The binder covers a mostly helical surface of the DUF4145 domain-containing protein from Berkelbacteria bacterium, where aromatic and aliphatic side chains lie among polar and charged ones, and it extends onto an adjoining loop. All structures here are predicted, and every verdict on binding comes from scoring their interfaces, with nothing measured.

The target sequence: MMKFLLGLLGFKSRSNFKKVDWLAVDVKLRQFNQMSLSADQATKKQLLIQADNLVDQILKQSSTRGQTMGERLKALRSILPSKLYSRLWQAHIKRNELVHESDSFVADWEIQKHLQSFKEAIEYLRGR

The starting binder, a nanobody of 120 residues: EVQLAESGGGLVEPGGSLRLSCAASGRISSIDSMGWGRQAPGKQRELVATINSKGKTGYVDSVKGRFTISRDNAKNTVYLQMNSLKPEDTAVYYCNAREYVSDTSYRLSWGQGTQVTVSS

A model of the two together, with the target as the first chain:
């Protein structure tokens, strides 16, 4: 009975990160490392935009619930540690600024902070 | 909330220097980063420089090597040292602060601005 009840609760979670094409994810992560060496603002902006998109591709491939990326990110609240969840959202908010504001700017410390947040979230989901 | 007060603007000749100050008060423990933006007449506001709580800095290319952002934690004040000023640096300069308000949101606060005019 206890195993059956826990199985029902786990079923409500419904994400399966083993479905994700982790080889393709690794190719993208290597690309991000190369992009992070650039001094060019356009490359820095694209790095954060592409890292954010990679997280959402992982969530879609895992069948994480949600009709929008924001909803899928909210579904990670019950999966990620609280501090990592907040850091992932901070990275996503920065990506939104870069997409919606024509005079946006990305400092090197922002690249380091947010790329690390994306990478840590991705690696956490990999080990699920 | 965070309150920001800028000072140090003025009129200066090309090649000259100015130092802007921004004093932060109120709930300052939640500040993730501070910075400076500027708005020239007829243009959109642009970010110029940032500094985070660990003292790491960042600059737009047009000011690298000429402008330096720094902080004095004892005074809760951020400075912008502007050297080798050019007429295209003429703008209203605004201090900003980015702070956590929840797991999923930031607040971006701006000061009232200080005028910098570079003219012969």
């Amino acid at each position: 009975m206890m195993k059956f009840l826990l199985g029902l609760l786990g079923f409500k979670s419904r994400s399966n990160f083993k479905k994700v094409d982790w080889l393709a994810v690794d190719v993208k992560l290597r690309q991000f490392n190369q992009m992070s060496l650039s001094a060019d603002q356009a490359t820095k902006k694209q790095l954060l935009i592409q890292a954010d998109n990679l997280v959402d591709q992982i969530l879609k491939q895992s069948s994480t619930r949600g009709q929008t990326m924001g909803e899928r990110l909210k579904a990670l609240r019950s999966i990620l540690p609280s501090k990592l969840y907040s850091r992932l959202w901070q990275a996503h908010i920065k990506r939104n600024e870069l997409v919606h504001e024509s005079d946006s700017f990305v400092a090197d410390w922002e690249i380091q902070k947010h790329l690390q947040s994306f990478k840590e979230a991705i690696e956490y989901l990999r080990g699920r | 909330e965070v309150q920001l007060a800028e000072s140090g603007g003025g009129l200066v000749e090309p090649g000259g220097s100015l130092r802007l100050s921004c004093a932060a008060s109120g709930r300052i423990s939640s500040i993730d980063s501070m910075g400076w933006g500027r708005q020239a007449p007829g243009k959109q506001r642009e970010l110029v420089a940032t500094i985070n709580s660990k003292g790491k800095t960042g600059y737009v290319d047009s000011v690298k090597g000429r402008f330096t952002i720094s902080r004095d934690n004892a005074k809760n004040t951020v400075y912008l040292q502007m050297n080798s000023l050019k007429p295209e640096d003429t703008a209203v300069y605004y201090c900003n602060a980015r702070e956590y308000v929840s797991d999923t949101s930031y607040r971006l606060s701006w000061g009232q601005g200080t005028q910098v005019t570079v003219s012969s």

Residues are numbered sequentially along each chain, without an antibody numbering scheme. At the start, the binder's Ser33 in CDR1 and Thr50, Asn52 and Lys56 in CDR2 gather around target Trp109, while framework Leu47 and Val60 rest against target Phe105. The binder's CDR3 meets helical target residues from Arg77 to Glu97. Each round mutates the working design, meaning the best so far, and is judged against it.

What happens when CDR3 takes R98E and D103E together? The result is a large predicted loss. In the working design, binder Arg98 forms a salt bridge with target Glu97, despite the like charge of target Lys94 nearby, and binder Asp103 pairs with target Arg77. The variant cannot be placed reliably, so its contacts are unknown. A glutamate at 98 could repel Glu97, though the longer side chain at 103 may also contribute.

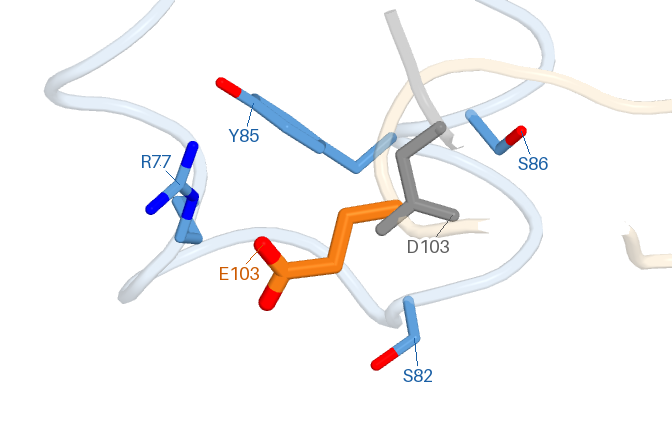
D103E is shown with the old side chain in gray, the new one in orange, and target Arg77, Ser82, Tyr85 and Ser86 in blue. Only one of the repeated predictions is pictured each time, with dashes for its possible hydrogen bonds; a bond that most other predictions lack is treated as absent in the text.

How does the binder fare with R98H and Y106T, both in CDR3? It scores below the working design. Binder Tyr106 hydrogen-bonds to target Gln90 and lies against both Gln90 and Ile93. Threonine has much less reach, and histidine, usually uncharged, would be a poor substitute in the salt bridge to target Glu97. Either could matter, but the prediction gives no dependable arrangement in which to check.

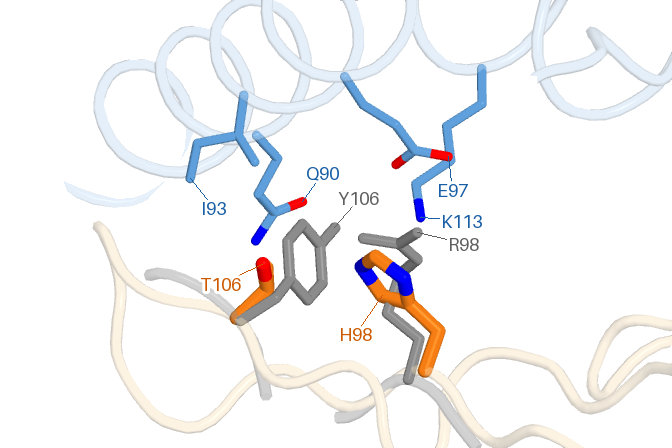
Y106T and R98H appear with target Gln90, Ile93, Glu97 and Lys113.

What about G58S in CDR2 with Y106D in CDR3? This pair is predicted to weaken binding sharply. Binder Gly58 only grazes target Phe105, Ala107 and Trp109, and where the new side chains would sit is uncertain. Aspartate at 106 would replace a ring with a charge beside the nonpolar target Ile93, a plausible cost that cannot be separated from the effect of the serine.

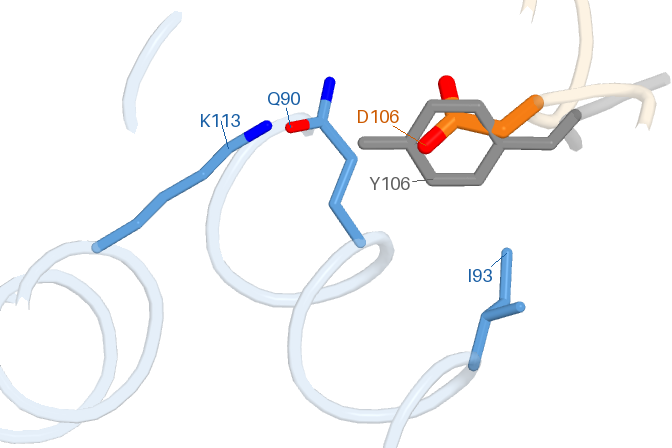
Y106D is laid onto the earlier design's pose, beside target Gln90, Ile93 and Lys113.

Where do S33A in CDR1 and S105R in CDR3 take the design? It scores about level, and neither mutation is kept. Alanine at 33 meets target Trp109 as serine does, suggesting that the hydroxyl is dispensable, and position 105 only brushes target Ile93 with either side chain. Elsewhere, binder Thr50 picks up contact with target Phe105, while binder Tyr106 loses its hydrogen bond and packing with target Gln90.

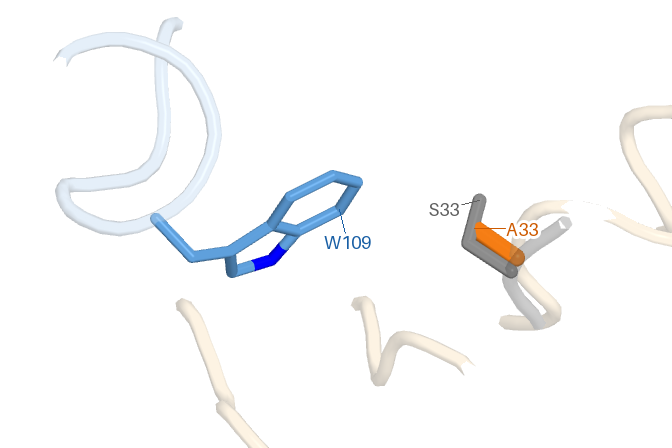
S33A is shown next to target Trp109.

What follows from making R98N and T104Y in CDR3? The variant scores far below the working design, and the model cannot settle how it sits. Asparagine lacks the charge that lets binder Arg98 pair with target Glu97. Binder Thr104 nestles against target Tyr85 and Trp89, where a tyrosine may be too bulky. Both explanations remain open.

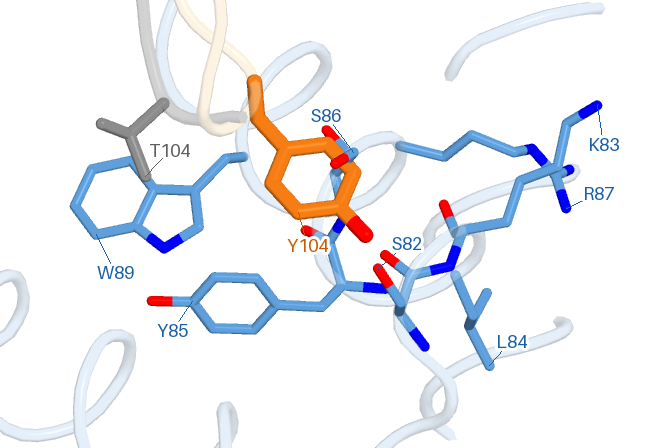
T104Y is overlaid on the earlier design's pose, with target residues including Ser82, Tyr85, Ser86 and Trp89.

What does the single CDR1 mutation D32N do? It brings a predicted loss. Binder Asp32 forms a salt bridge with target Lys113, whereas asparagine makes only glancing contact with Lys113 and Trp109. Since the two side chains are so alike in shape, the charge is probably what matters. Other contacts shift too: binder Thr50 gains target Phe105 and binder Tyr100 gains target Ile93, while binder Thr104 and Tyr106 let go of target Tyr85 and Gln90, respectively.

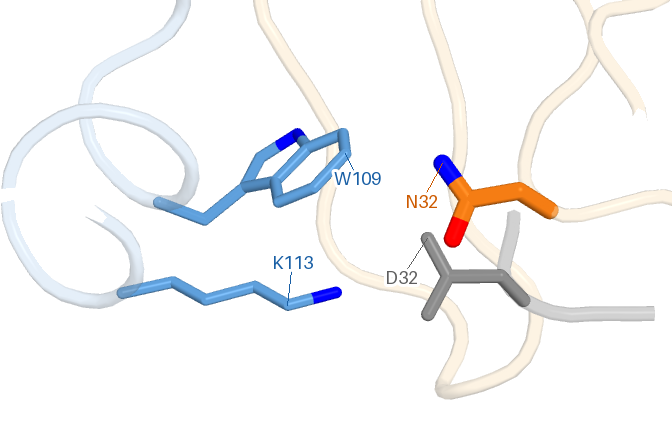
D32N appears with target Trp109 and Lys113.

How do Y100F and T104I play out in CDR3? They give a large predicted loss. Before the change, binder Tyr100 leans on target Gln90, and binder Thr104 on target Tyr85 and Trp89. Afterward there is no trustworthy complex to inspect. Each mutation removes a hydroxyl and isoleucine adds bulk, but neither hydroxyl has a modelled hydrogen bond to the target, so the contacts do not explain the size of the loss.

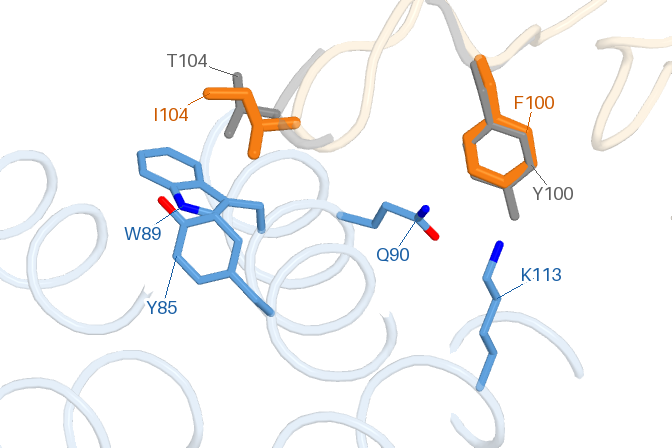
T104I and Y100F are drawn with target Tyr85, Trp89, Gln90 and Lys113.

What if a round combines Y59I in CDR2 with D103Q in CDR3? This is a predicted gain, and both mutations enter the working design. Binder Gln103 trades the aspartate's salt bridge for hydrogen bonds to target Arg77, Ser82 and Ser86, including the Ser82 backbone, and it settles against target Tyr85 and Ser86. An amide can both donate and accept hydrogen bonds, which may suit this polar patch. Position 59 hardly reaches target Phe105 before or after, so the contacts point toward the glutamine, although no variant isolates it.

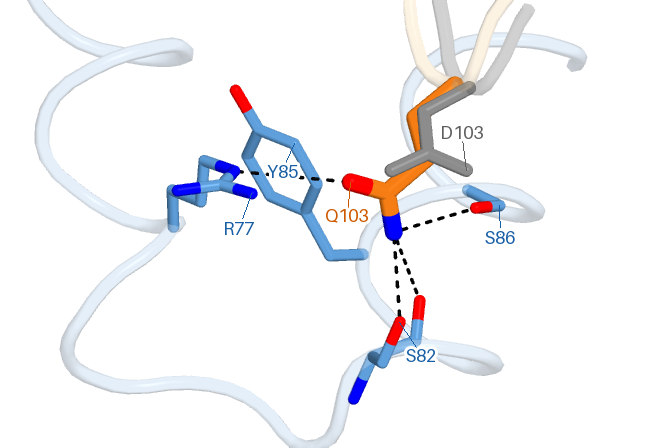
D103Q is shown among target Arg77, Ser82, Tyr85 and Ser86.

How does this design respond to Y106E alone? Binding is predicted to weaken greatly. The binder's CDR3 tyrosine lies against target Gln90 and Ile93, and with glutamate there the binder finds no well-defined placement. A likely reason is that a carboxylate is costly to strip of water, and an isoleucine offers it nothing in return.

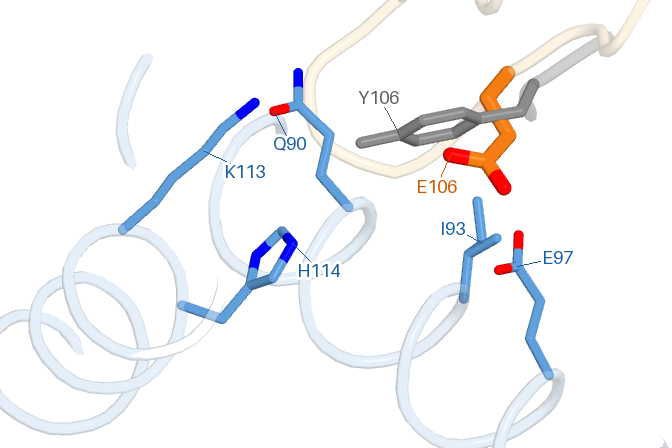
Y106E is superimposed on the earlier design's pose, with target Gln90, Ile93, Glu97, Lys113 and His114.

What comes of changing two CDR3 neighbors, with Q103N and T104F? The pair scores far below the working design. Binder Asn103 still touches target Ser86 and makes a backbone hydrogen bond with it, but the glutamine's links to target Arg77, Ser82 and Tyr85 are gone. Binder Phe104 meets target Tyr85 and Trp89, as threonine does. The shorter amide may fall short of its partners, or the larger ring may displace the loop.

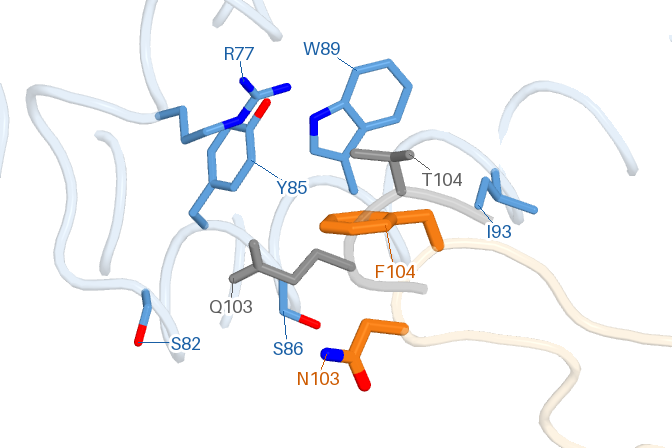
Q103N and T104F appear with target Arg77, Ser82, Tyr85, Ser86, Trp89 and Ile93.

And N52V in CDR2 alongside Y106Q in CDR3? The predicted loss is large, and the new contacts cannot be read with confidence. Binder Asn52 normally sits against target Trp109, where a branched valine might fit differently. Glutamine at 106 would offer a polar group to target Ile93, so even an uncharged polar residue may be unwelcome there, though the pairing leaves this unproven.

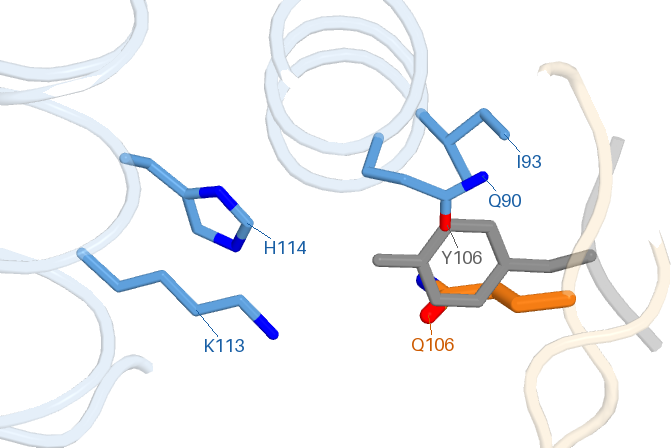
Y106Q is drawn beside target Gln90, Ile93, Lys113 and His114.

What does Y106L do by itself? It is predicted to strengthen binding, and it is carried forward. The leucine in CDR3 keeps the contact with target Ile93 and gives up the one with target Gln90. Meanwhile, binder Thr50 gains a hydrogen bond to target Trp109, and binder Thr104 loses touch with target Tyr85. Set beside the threonine, aspartate, glutamate and glutamine variants, this suggests that position 106 needs nonpolar surface against Ile93 and can do without a ring.

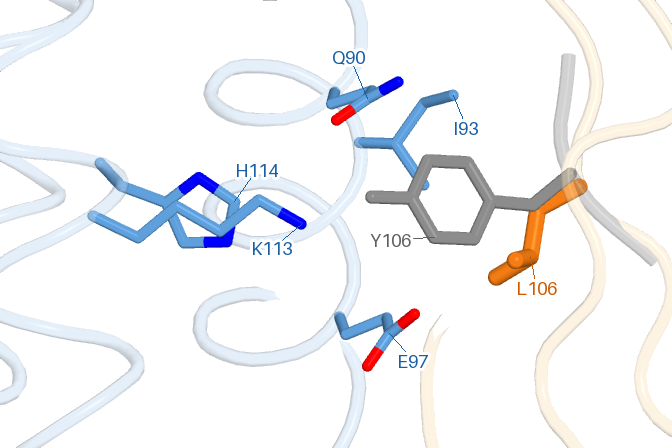
Y106L is shown with target Gln90, Ile93, Glu97, Lys113 and His114.

How do K56F in CDR2 and R98K in CDR3 work out? Together they score above the working design, and both are kept. Binder Phe56 contacts target Trp109 as the lysine did, perhaps with a better match of ring to ring. Binder Lys98 preserves the salt bridge to target Glu97 and remains near target Lys94, keeping a positive charge that glutamate, asparagine and, usually, histidine lack. The hydrogen bond from binder Thr50 to Trp109 disappears. With the mutated positions keeping the same partners, the contacts do not reveal which mutation is responsible.

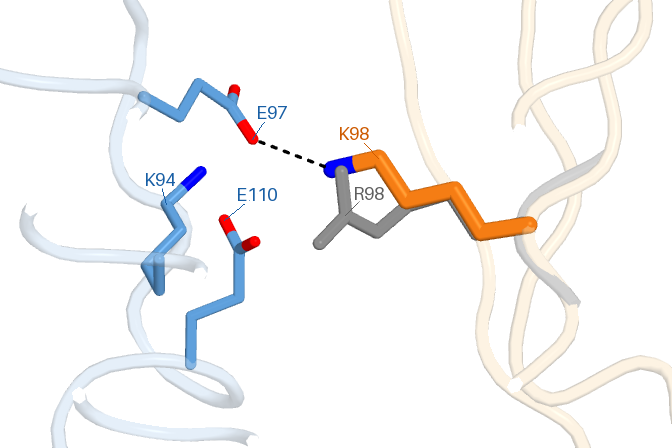
R98K appears with target Lys94, Glu97 and Glu110.

What is the effect of S33L in CDR1 with T50S in CDR2? A large predicted loss follows. Binder Leu33 still meets target Trp109, but Ser50 only skims Trp109 and Phe105, whereas threonine rests against the tryptophan. Removing the threonine's methyl group may loosen the fit, and leucine may crowd a position that accommodates serine or alanine.

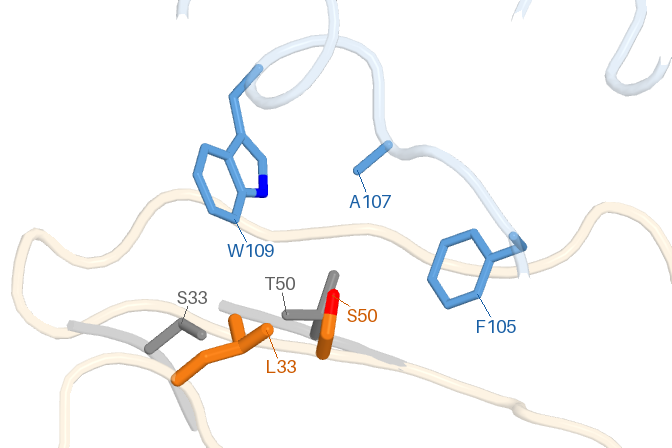
T50S and S33L are drawn with target Phe105, Ala107 and Trp109.

What happens when Y100H exchanges one CDR3 ring for another? The variant scores below the working design. Binder His100 lies against target Gln90 just as tyrosine does, so the contacts offer no clear explanation. The phenylalanine variant also lost ground, in a pair, which leaves open a role for the tyrosine's full length or its hydroxyl.

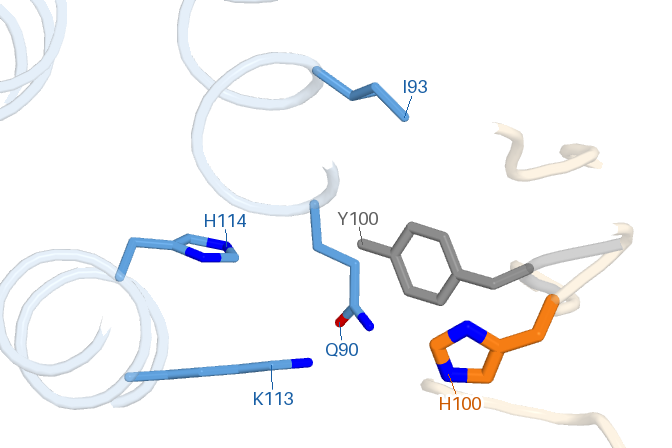
Y100H is shown beside target Gln90, Ile93, Lys113 and His114.

The best design overall carries K56F, Y59I, R98K, D103Q and Y106L. It scores far above the start, and its interface is predicted with confidence. In this model, binder Gln103 hydrogen-bonds to target Ser82 and Ser86 and touches Tyr85, though it no longer bonds to Arg77. The binder's framework Gln44 also hydrogen-bonds to target Ser102.

Its sequence: EVQLAESGGGLVEPGGSLRLSCAASGRISSIDSMGWGRQAPGKQRELVATINSKGFTGIVDSVKGRFTISRDNAKNTVYLQMNSLKPEDTAVYYCNAKEYVSQTSLRLSWGQGTQVTVSS

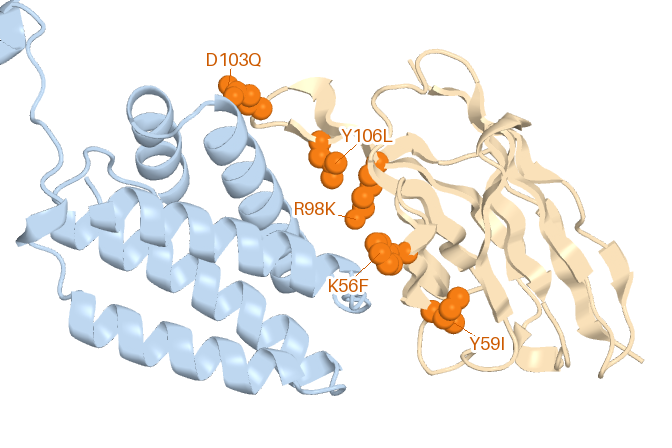
The whole final complex is shown with the target in pale blue, the binder in pale orange, and the side chains that differ from the start as orange spheres.

What, then, does this target want from a binder? The predictions favor close packing around target Trp109, with a small residue at binder position 33 and the combination of Thr50, Asn52 and Phe56, while framework Leu47 and Val60 cover target Phe105. They favor complementary charges, with aspartate at 32 facing target Lys113 and a positive residue at 98 facing target Glu97. Along the rest of CDR3, they favor tyrosine at 100 against target Gln90, glutamine at 103 reaching target Ser82 and Ser86, a compact threonine at 104 against target Trp89, and leucine at 106 against target Ile93.

They disfavor acidic or other nonaromatic polar residues at binder position 106, loss of charge at 32 or 98, histidine at 100, extra bulk at 33 or 104, and shorter side chains at 50 or 103. The evidence is firmest at 32, 100 and 106, where single mutations isolate the effect, and the other preferences are inferred from mutations made in pairs.